User: The target is 2-C-methyl-D-erythritol 2,4-cyclodiphosphate synthase from the PVC group of bacteria.

Target sequence: MYVGIGYDIHRFVKDRKLILGGISFDHHSGLSGHSDADVVLHAIGDAILGAASLGDIGELFPDTDDKWKGISSQILLNKIMELVGEKGLHVNNVDVVFISQEPKISKQKKDMEKRISELLMVEPERVNVKATTNEGMDSIGRSESAAAQAVVTLTNNSKRS

Starting minibinder: DEFLSFNEAAYAAFMRDLAEMDIEEQIQFLETFIKYTVGMIKDVLEDPNDLSELSLEFLESLARRLIRLLRAYARVLRRRRRRRRRRRRRRRR

The predicted pose of the binder on its target:
């Protein structure tokens, strides 16, 4: 059993599409980035890399490399799954927290869990999505940014950790 | 086959979890995953102006995933058909 953590944060920009956990949200601000800026999938991808001892997203997919420039979050996550698969590893479970004042995600939590489970090839019950505010503190508390933090476990065909 | 961008370990684990389910649950679960894989393929295809090399690789990966899911689905449907035939013969009127 292998464990990893991941964290990602992006600034809100008005009149941009908001995509979280692969799901589009009806919100008049989205997250800044060179692609869909899915902070949830980025945190999960980073946690997977950490659990596999492959470093982090910035090391493997640098913005300065034209190959990875503008890559969508789902494609990025699929590449990460491919890399850990070469090590014989697969996702066991995921727990992710979305940290933002807005939007509220309670109505879309199950859809996010389903999309993440499909991307990772796991049962939906192996994925948990939750949310919290930053209690009005810092850039997140001022609704200027949103973050996500993820914990992932990986396993192989062995039961030993 | 020579350029496989599919996590074989994840697929194997997914299929082990599926095998723990009864036949009707297996069918429902496979139908759900097939539907969402088709949805992801449609999402990629609806933006043809952005088809990069990486987008095409992802599309190929999704297509390979879909083919495997459909094969598993066909196998489970054949098992259900055989089981229903045996039950009808046992009930004899």
């Amino acid at each position: 059993m292998y464990v990893g953590i991941g964290y990602d944060i992006h600034r809100f920009v008005k009149d941009r599409k908001l995509i979280l956990g692969g799901i589009s949200f009806d919100h008049h601000s989205g997250l800044s980035g060179h692609s869909d800026a899915d902070v949830v999938l980025h945190a999960i991808g980073d946690a997977i890399l950490g659990a596999a001892s492959l470093g982090d997203i910035g090391e493997l997919f640098p913005d300065t490399d034209d190959k990875w420039k503008g890559i969508s979050s789902q494609i990025l996550l699929n590449k990460i799954m491919e890399l850990v698969g070469e090590k014989g590893l697969h996702v066991n479970n995921v727990d992710v927290v979305f940290i933002s004042q807005e939007p509220k995600i309670s109505k879309q939590k199950k859809d996010m869990e389903k999309r993440i489970s499909e991307l990772l090839m796991v049962e939906p019950e192996r994925v948990n999505v939750k949310a919290t505010t930053n209690e009005g503190m810092d850039s997140i508390g001022r609704s200027e940014s949103a973050a996500a933090q993820a914990v992932v476990t990986l396993t192989n065909n062995s039961k030993r950790s | 086959d020579e350029f496989l961008s599919f996590n074989e370990a994840a697929y194997a684990a997914f299929m082990r979890d599926l095998a723990e389910m009864d036949i009707e649950e297996q069918i429902q679960f496979l139908e759900t995953f097939i539907k969402y894989t088709v949805g992801m393929i449609k999402d990629v295809l609806e933006d043809p102006n952005d088809l990069s090399e990486l987008s095409l690789e992802f599309l190929e990966s999704l297509a390979r995933r879909l083919i495997r899911l459909l094969r598993a689905y066909a196998r489970v449907l054949r098992r259900r058909r055989r089981r229903r035939r045996r039950r009808r013969r046992r009930r004899r009127r």

Expert: However plausible they look, all the structures and binding effects here are computed predictions, not measurements.

User: If the binder mutations N7→L and F58→Y were adopted, would they be worth keeping?

Expert: No, predicted binding declines, so the starting sequence remains the working design. Loop residue N7 hydrogen-bonds to the backbone of target M81 and L89, which leucine's side chain cannot do. F58, in helix 3, rests against target I75 and N78, where tyrosine's hydroxyl may fit poorly. The candidate has no reliable pose, and either mutation could be responsible.

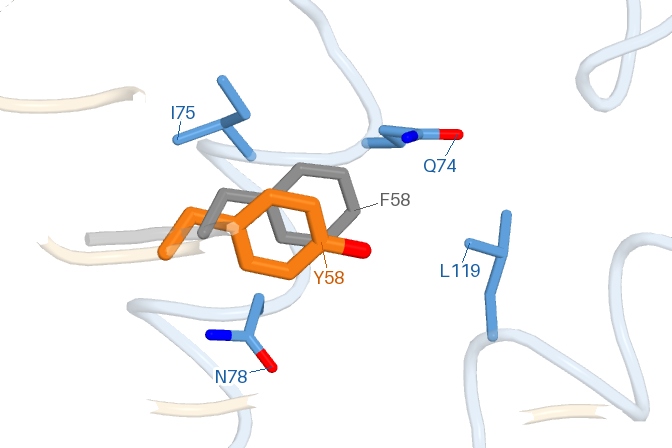
F58→Y near target Q74, I75, N78 and L119, with the old side chain gray, the new one orange and target residues blue. Each close-up shows one of several predicted models, with close polar atoms joined by dashes; the text goes by what most predictions agree on, which may be fewer bonds.

User: Do A9→E and E57→A together disrupt association with the target?

Expert: Yes, severely, in the prediction. A9, in helix 1, nestles against target G88 and H90, perhaps leaving little room for glutamate. Alanine at 57, in helix 3, gives up a salt bridge to target K79. No convincing pose emerges, and the two effects cannot be separated.

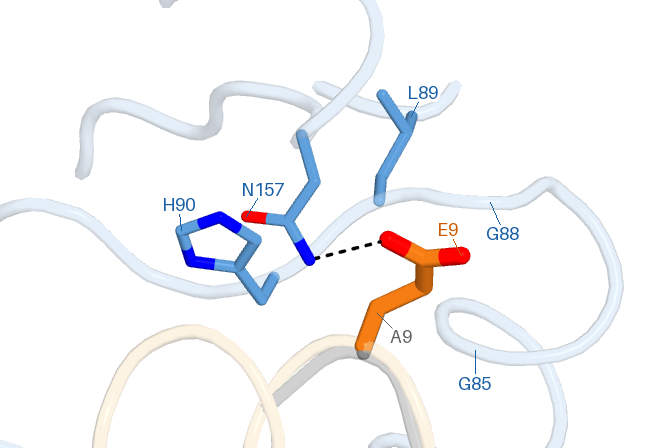
A9→E beside target G88, H90 and N157.

User: Is the candidate with E25→R and M40→D predicted to bind less well than the working design?

Expert: No, better binding is predicted, and this pair enters the working design. Both sit in helix 2. E25 has no lasting target contact, whereas arginine forms a salt bridge with target E125. M40 lies against target L119, while aspartate hydrogen-bonds to target Q74 and pairs with R115. Binder M21 also gains contact with target E123. Complementary charges plausibly help, though this candidate cannot divide the credit.

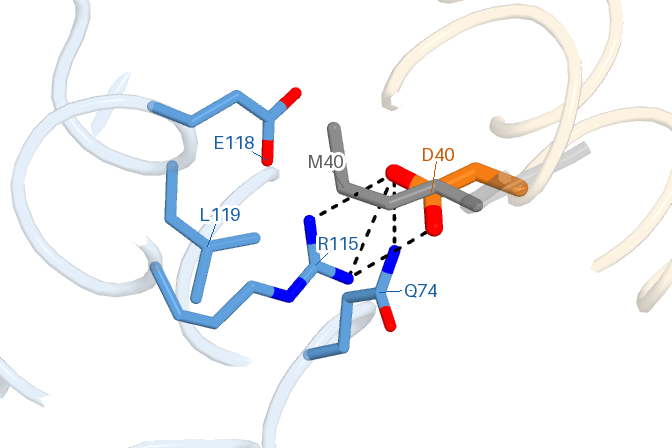
M40→D among target Q74, R115, E118 and L119.

User: Do E8→D and F58→I cost us anything?

Expert: Yes, a large loss of binding is predicted, with no dependable pose. E8, in helix 1, only grazes target N157, while F58 now covers target Q74, I75 and N78. Losing that broad ring seems the likelier cause, but the mutations come together.

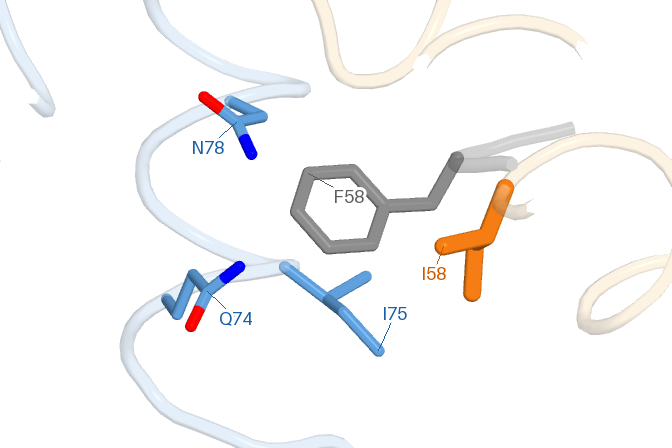
F58→I facing target Q74, I75 and N78.

User: Would F6→M make the binder better?

Expert: Probably not; it looks worse in the prediction. Loop residue F6 has no consistent target contact here, and the more flexible methionine merely brushes target N78 and E82. These contacts do not explain the decline.

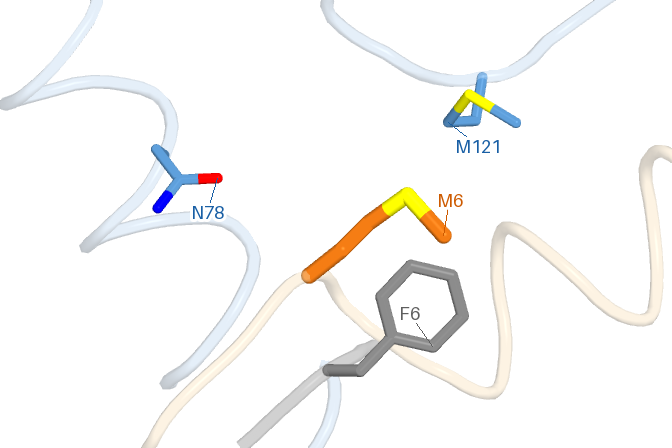
F6→M with target N78 and M121.

User: Say whether L54→I hurts or helps.

Expert: It is predicted to help, and joins the working design. In helix 3, leucine lies against target K67, W68 and I71. Isoleucine keeps the first two and touches K79 instead of I71. Both are hydrophobic and equal in size, so branching closer to the backbone may simply suit this surface better.

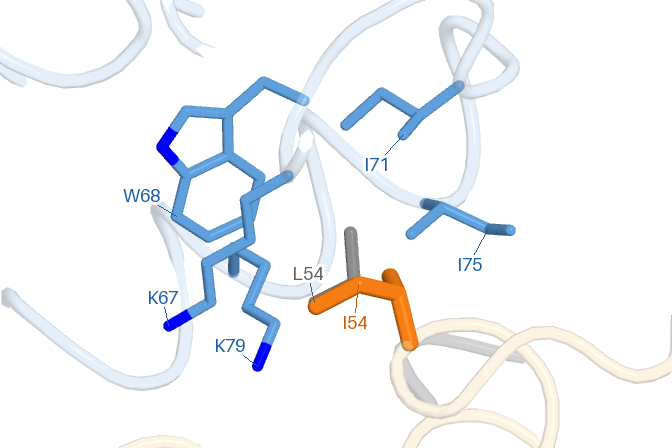
L54→I among target K67, W68, I71 and K79.

User: Would A9→I with R65→Q be worth adopting?

Expert: No, modelled binding declines. The bulkier I9 keeps target H90 but loses G88, and binder N7 loses its hydrogen bond to target L89. In helix 3, R65 bonds to the backbone of target E118, pairs with its charge and leans on M121. The shorter, neutral glutamine only skims M121. Either mutation could account for the drop.

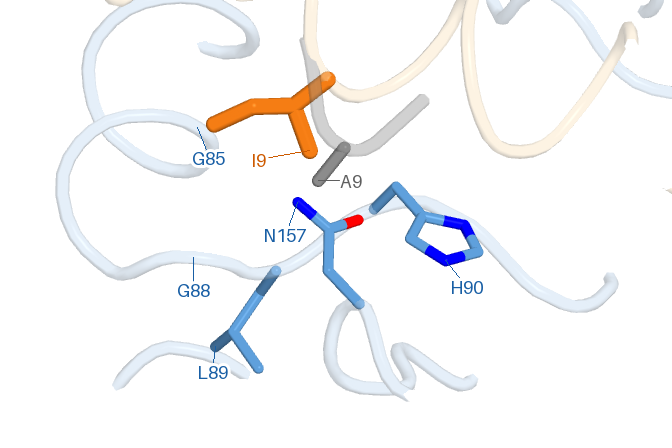
A9→I beside target G88, L89 and H90.

User: Does L69→A disrupt association?

Expert: Yes, a major disruption is predicted, although neither residue at this helix 3 position steadily touches the target. Contacts shift elsewhere: binder N7, A9 and D17 lose contacts with target L89, H90 and E123, respectively, while F6, A9 and R65 gain others. Leucine may support the packing that holds the binder's helices in place.

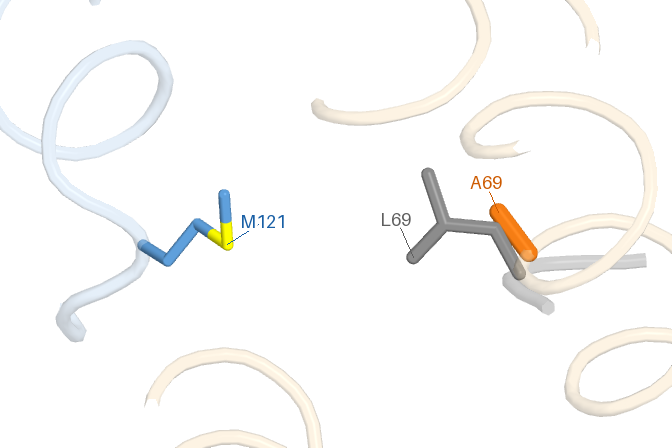
L69→A with target M121.

User: Would one expect the D40→M candidate to bind less well than the working design?

Expert: Yes, much weaker binding is predicted. Restoring methionine removes the hydrogen bond to target Q74 and the salt bridge to R115, leaving only glancing contact with Q74 and L119. Binder F14, Y36 and F58 each lose a contact too. This isolates position 40, and suggests that aspartate's polar bonds outweigh its closeness to the negatively charged target E118.

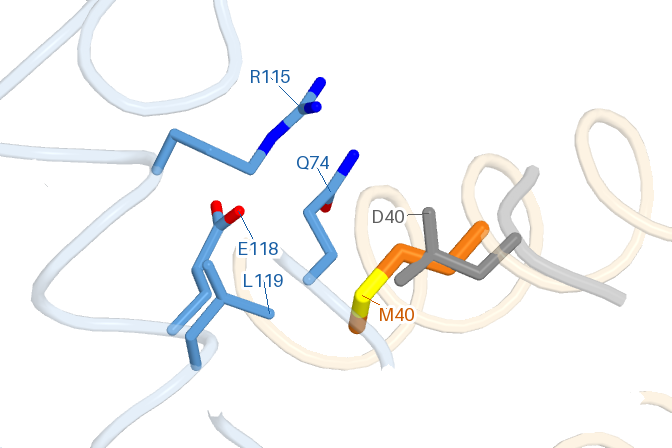
D40→M among target Q74, R115, E118 and L119.

User: Does F58→E cost us anything?

Expert: Yes, predicted binding falls sharply and no credible pose remains. A charged side chain replaces the ring lying across target Q74, I75 and N78. Together with the less conclusive paired mutations to tyrosine and isoleucine, this suggests the patch favors a flat, wholly nonpolar ring.

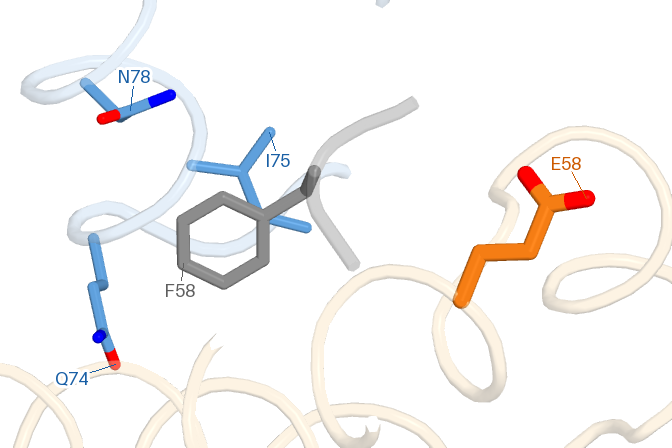
F58→E by target Q74, I75 and N78, with the candidate laid onto the earlier design's pose.

User: Would S5→F make the binder better?

Expert: Probably, yes: the predicted gain is large, and the working design takes it on. The small loop serine hardly reaches target E82 and E86. Phenylalanine spreads over target I75, N78 and K79, and its backbone hydrogen-bonds to E82. Binder F6 gains target M121, and R65 bonds to target N78. Covering more of this target helix apparently outweighs the contacts lost from binder A9 to target H90 and from binder D17 to target E123 and R126.

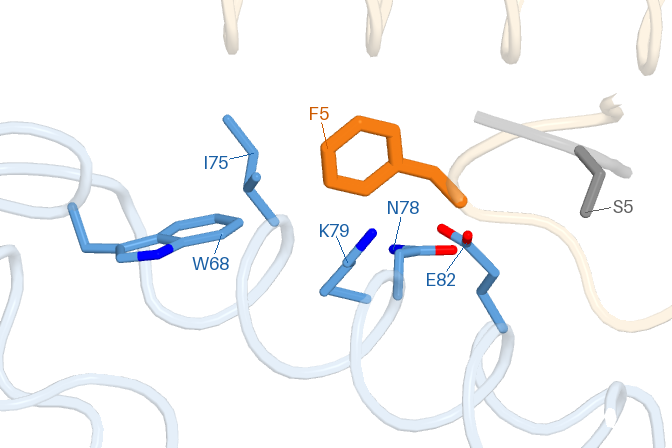
S5→F by target I75, N78, K79 and E82, with the old binder laid onto the new pose.

User: Say whether F33→H hurts or helps.

Expert: It hurts badly, by prediction. In helix 2, both rings touch target E118 and M121, but with histidine, binder F14 loses target V122 and binder I54 loses target I71. A smaller, more polar ring may pack less well around the methionine and unsettle the wider interface.

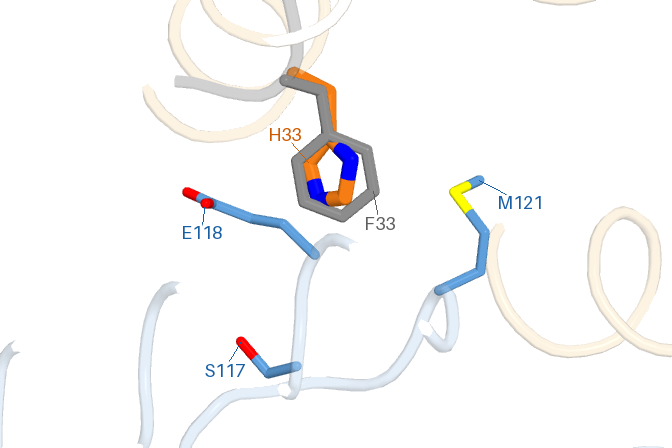
F33→H beside target S117, E118 and M121.

User: If F14→L were adopted, would it be worth keeping?

Expert: No, computed binding declines steeply. Leucine retains this helix 1 position's contacts with target M121 and V122, but binder F33 loses target M121 and binder A9 slips from target G88 to H90. New contacts from binder D17 and F29 evidently do not compensate. Hydrophobicity alone seems insufficient; the ring's shape may organize the packing around target M121.

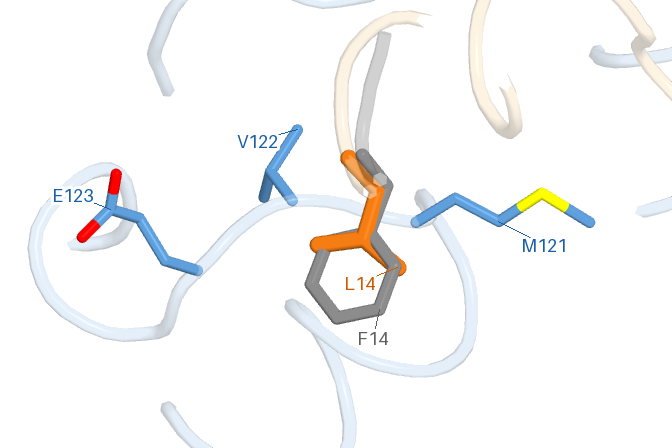
F14→L beside target M121, V122 and E123.

User: Do F6→H and F14→Y disrupt association?

Expert: Yes, the predicted disruption is severe, leaving no trustworthy pose. Both phenylalanines contact target M121, and F14 also meets V122. Each mutation brings polar atoms to this greasy patch, a plausible penalty, though neither can be blamed alone.

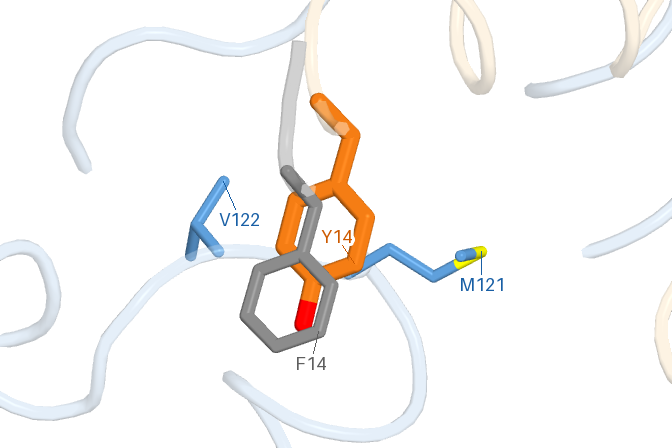
F14→Y beside target M121 and V122.

User: Would the T32→Q candidate be expected to bind less well?

Expert: No, comparable binding is predicted, and the working design keeps threonine. In helix 2, T32 rests on target K114. The longer glutamine preserves that contact and adds packing and a hydrogen bond with target E118. That bond may do little more than replace bonds to water.

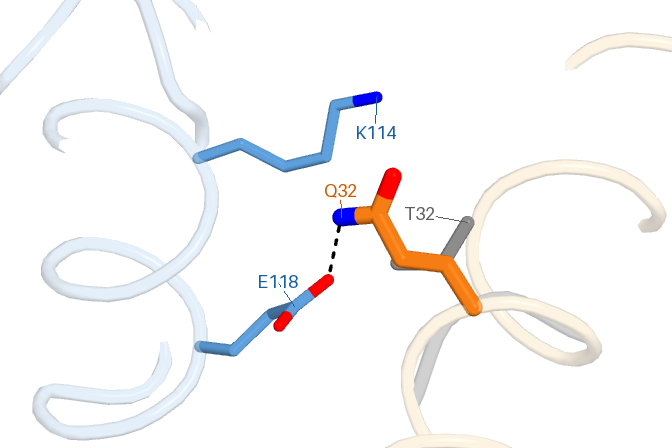
T32→Q beside target K114 and E118.

User: Do F6→M and V38→A cost us anything?

Expert: Yes, a great deal of predicted binding. M6 still touches target M121, and position 38, in helix 2, has no steady target contact either way. Yet binder F5 loses target I75, F14 loses target V122, and R65 trades its bond with target N78 for a salt bridge with E118. F6→M alone is unfavorable in an earlier design, and alanine may loosen the binder's own packing, but their shares here are unknown.

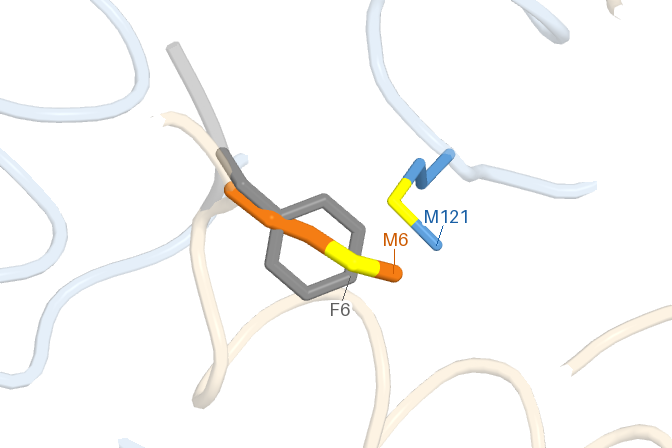
F6→M beside target M121.

User: Which design is best overall, and what does this target want?

Expert: The best carries S5→F, E25→R, M40→D and L54→I. It has a confidently modelled interface and is predicted to bind far better than the start.

Final sequence: DEFLFFNEAAYAAFMRDLAEMDIERQIQFLETFIKYTVGDIKDVLEDPNDLSEISLEFLESLARRLIRLLRAYARVLRRRRRRRRRRRRRRRR

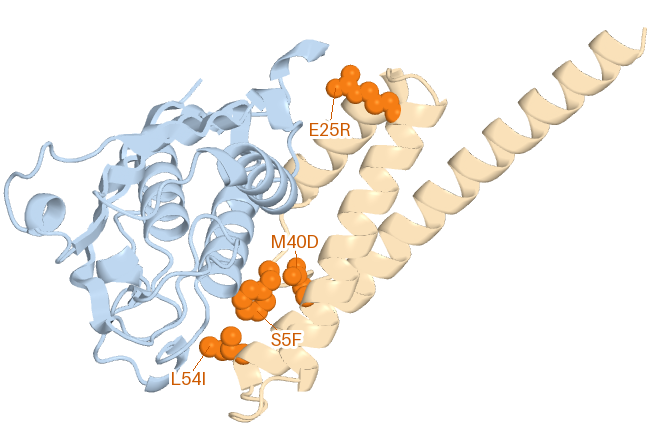
The final complex, with the target pale blue, the binder pale orange and side chains that differ from the start as orange spheres.

The predictions favor phenylalanines on two target patches: binder F5 and F58 on the helix bearing I75 and N78, and binder F6, F14 and F33 around M121. They also favor isoleucine at binder position 54, against target K67 and W68, and aspartate at 40, facing target Q74 and R115.

Evidence for other binder positions comes only from paired mutations. It is consistent with arginine at 25 for target E125, asparagine at 7 for the backbone of target M81 and L89, a small residue at 9 beside target G88, and arginine at 65 near target N78 and E118. Position 32, tested alone, accepts threonine or glutamine.

The predictions argue against shrinking the interface phenylalanines or making them polar, returning methionine to position 40, and trimming binder L69, which appears to matter without steadily touching the target.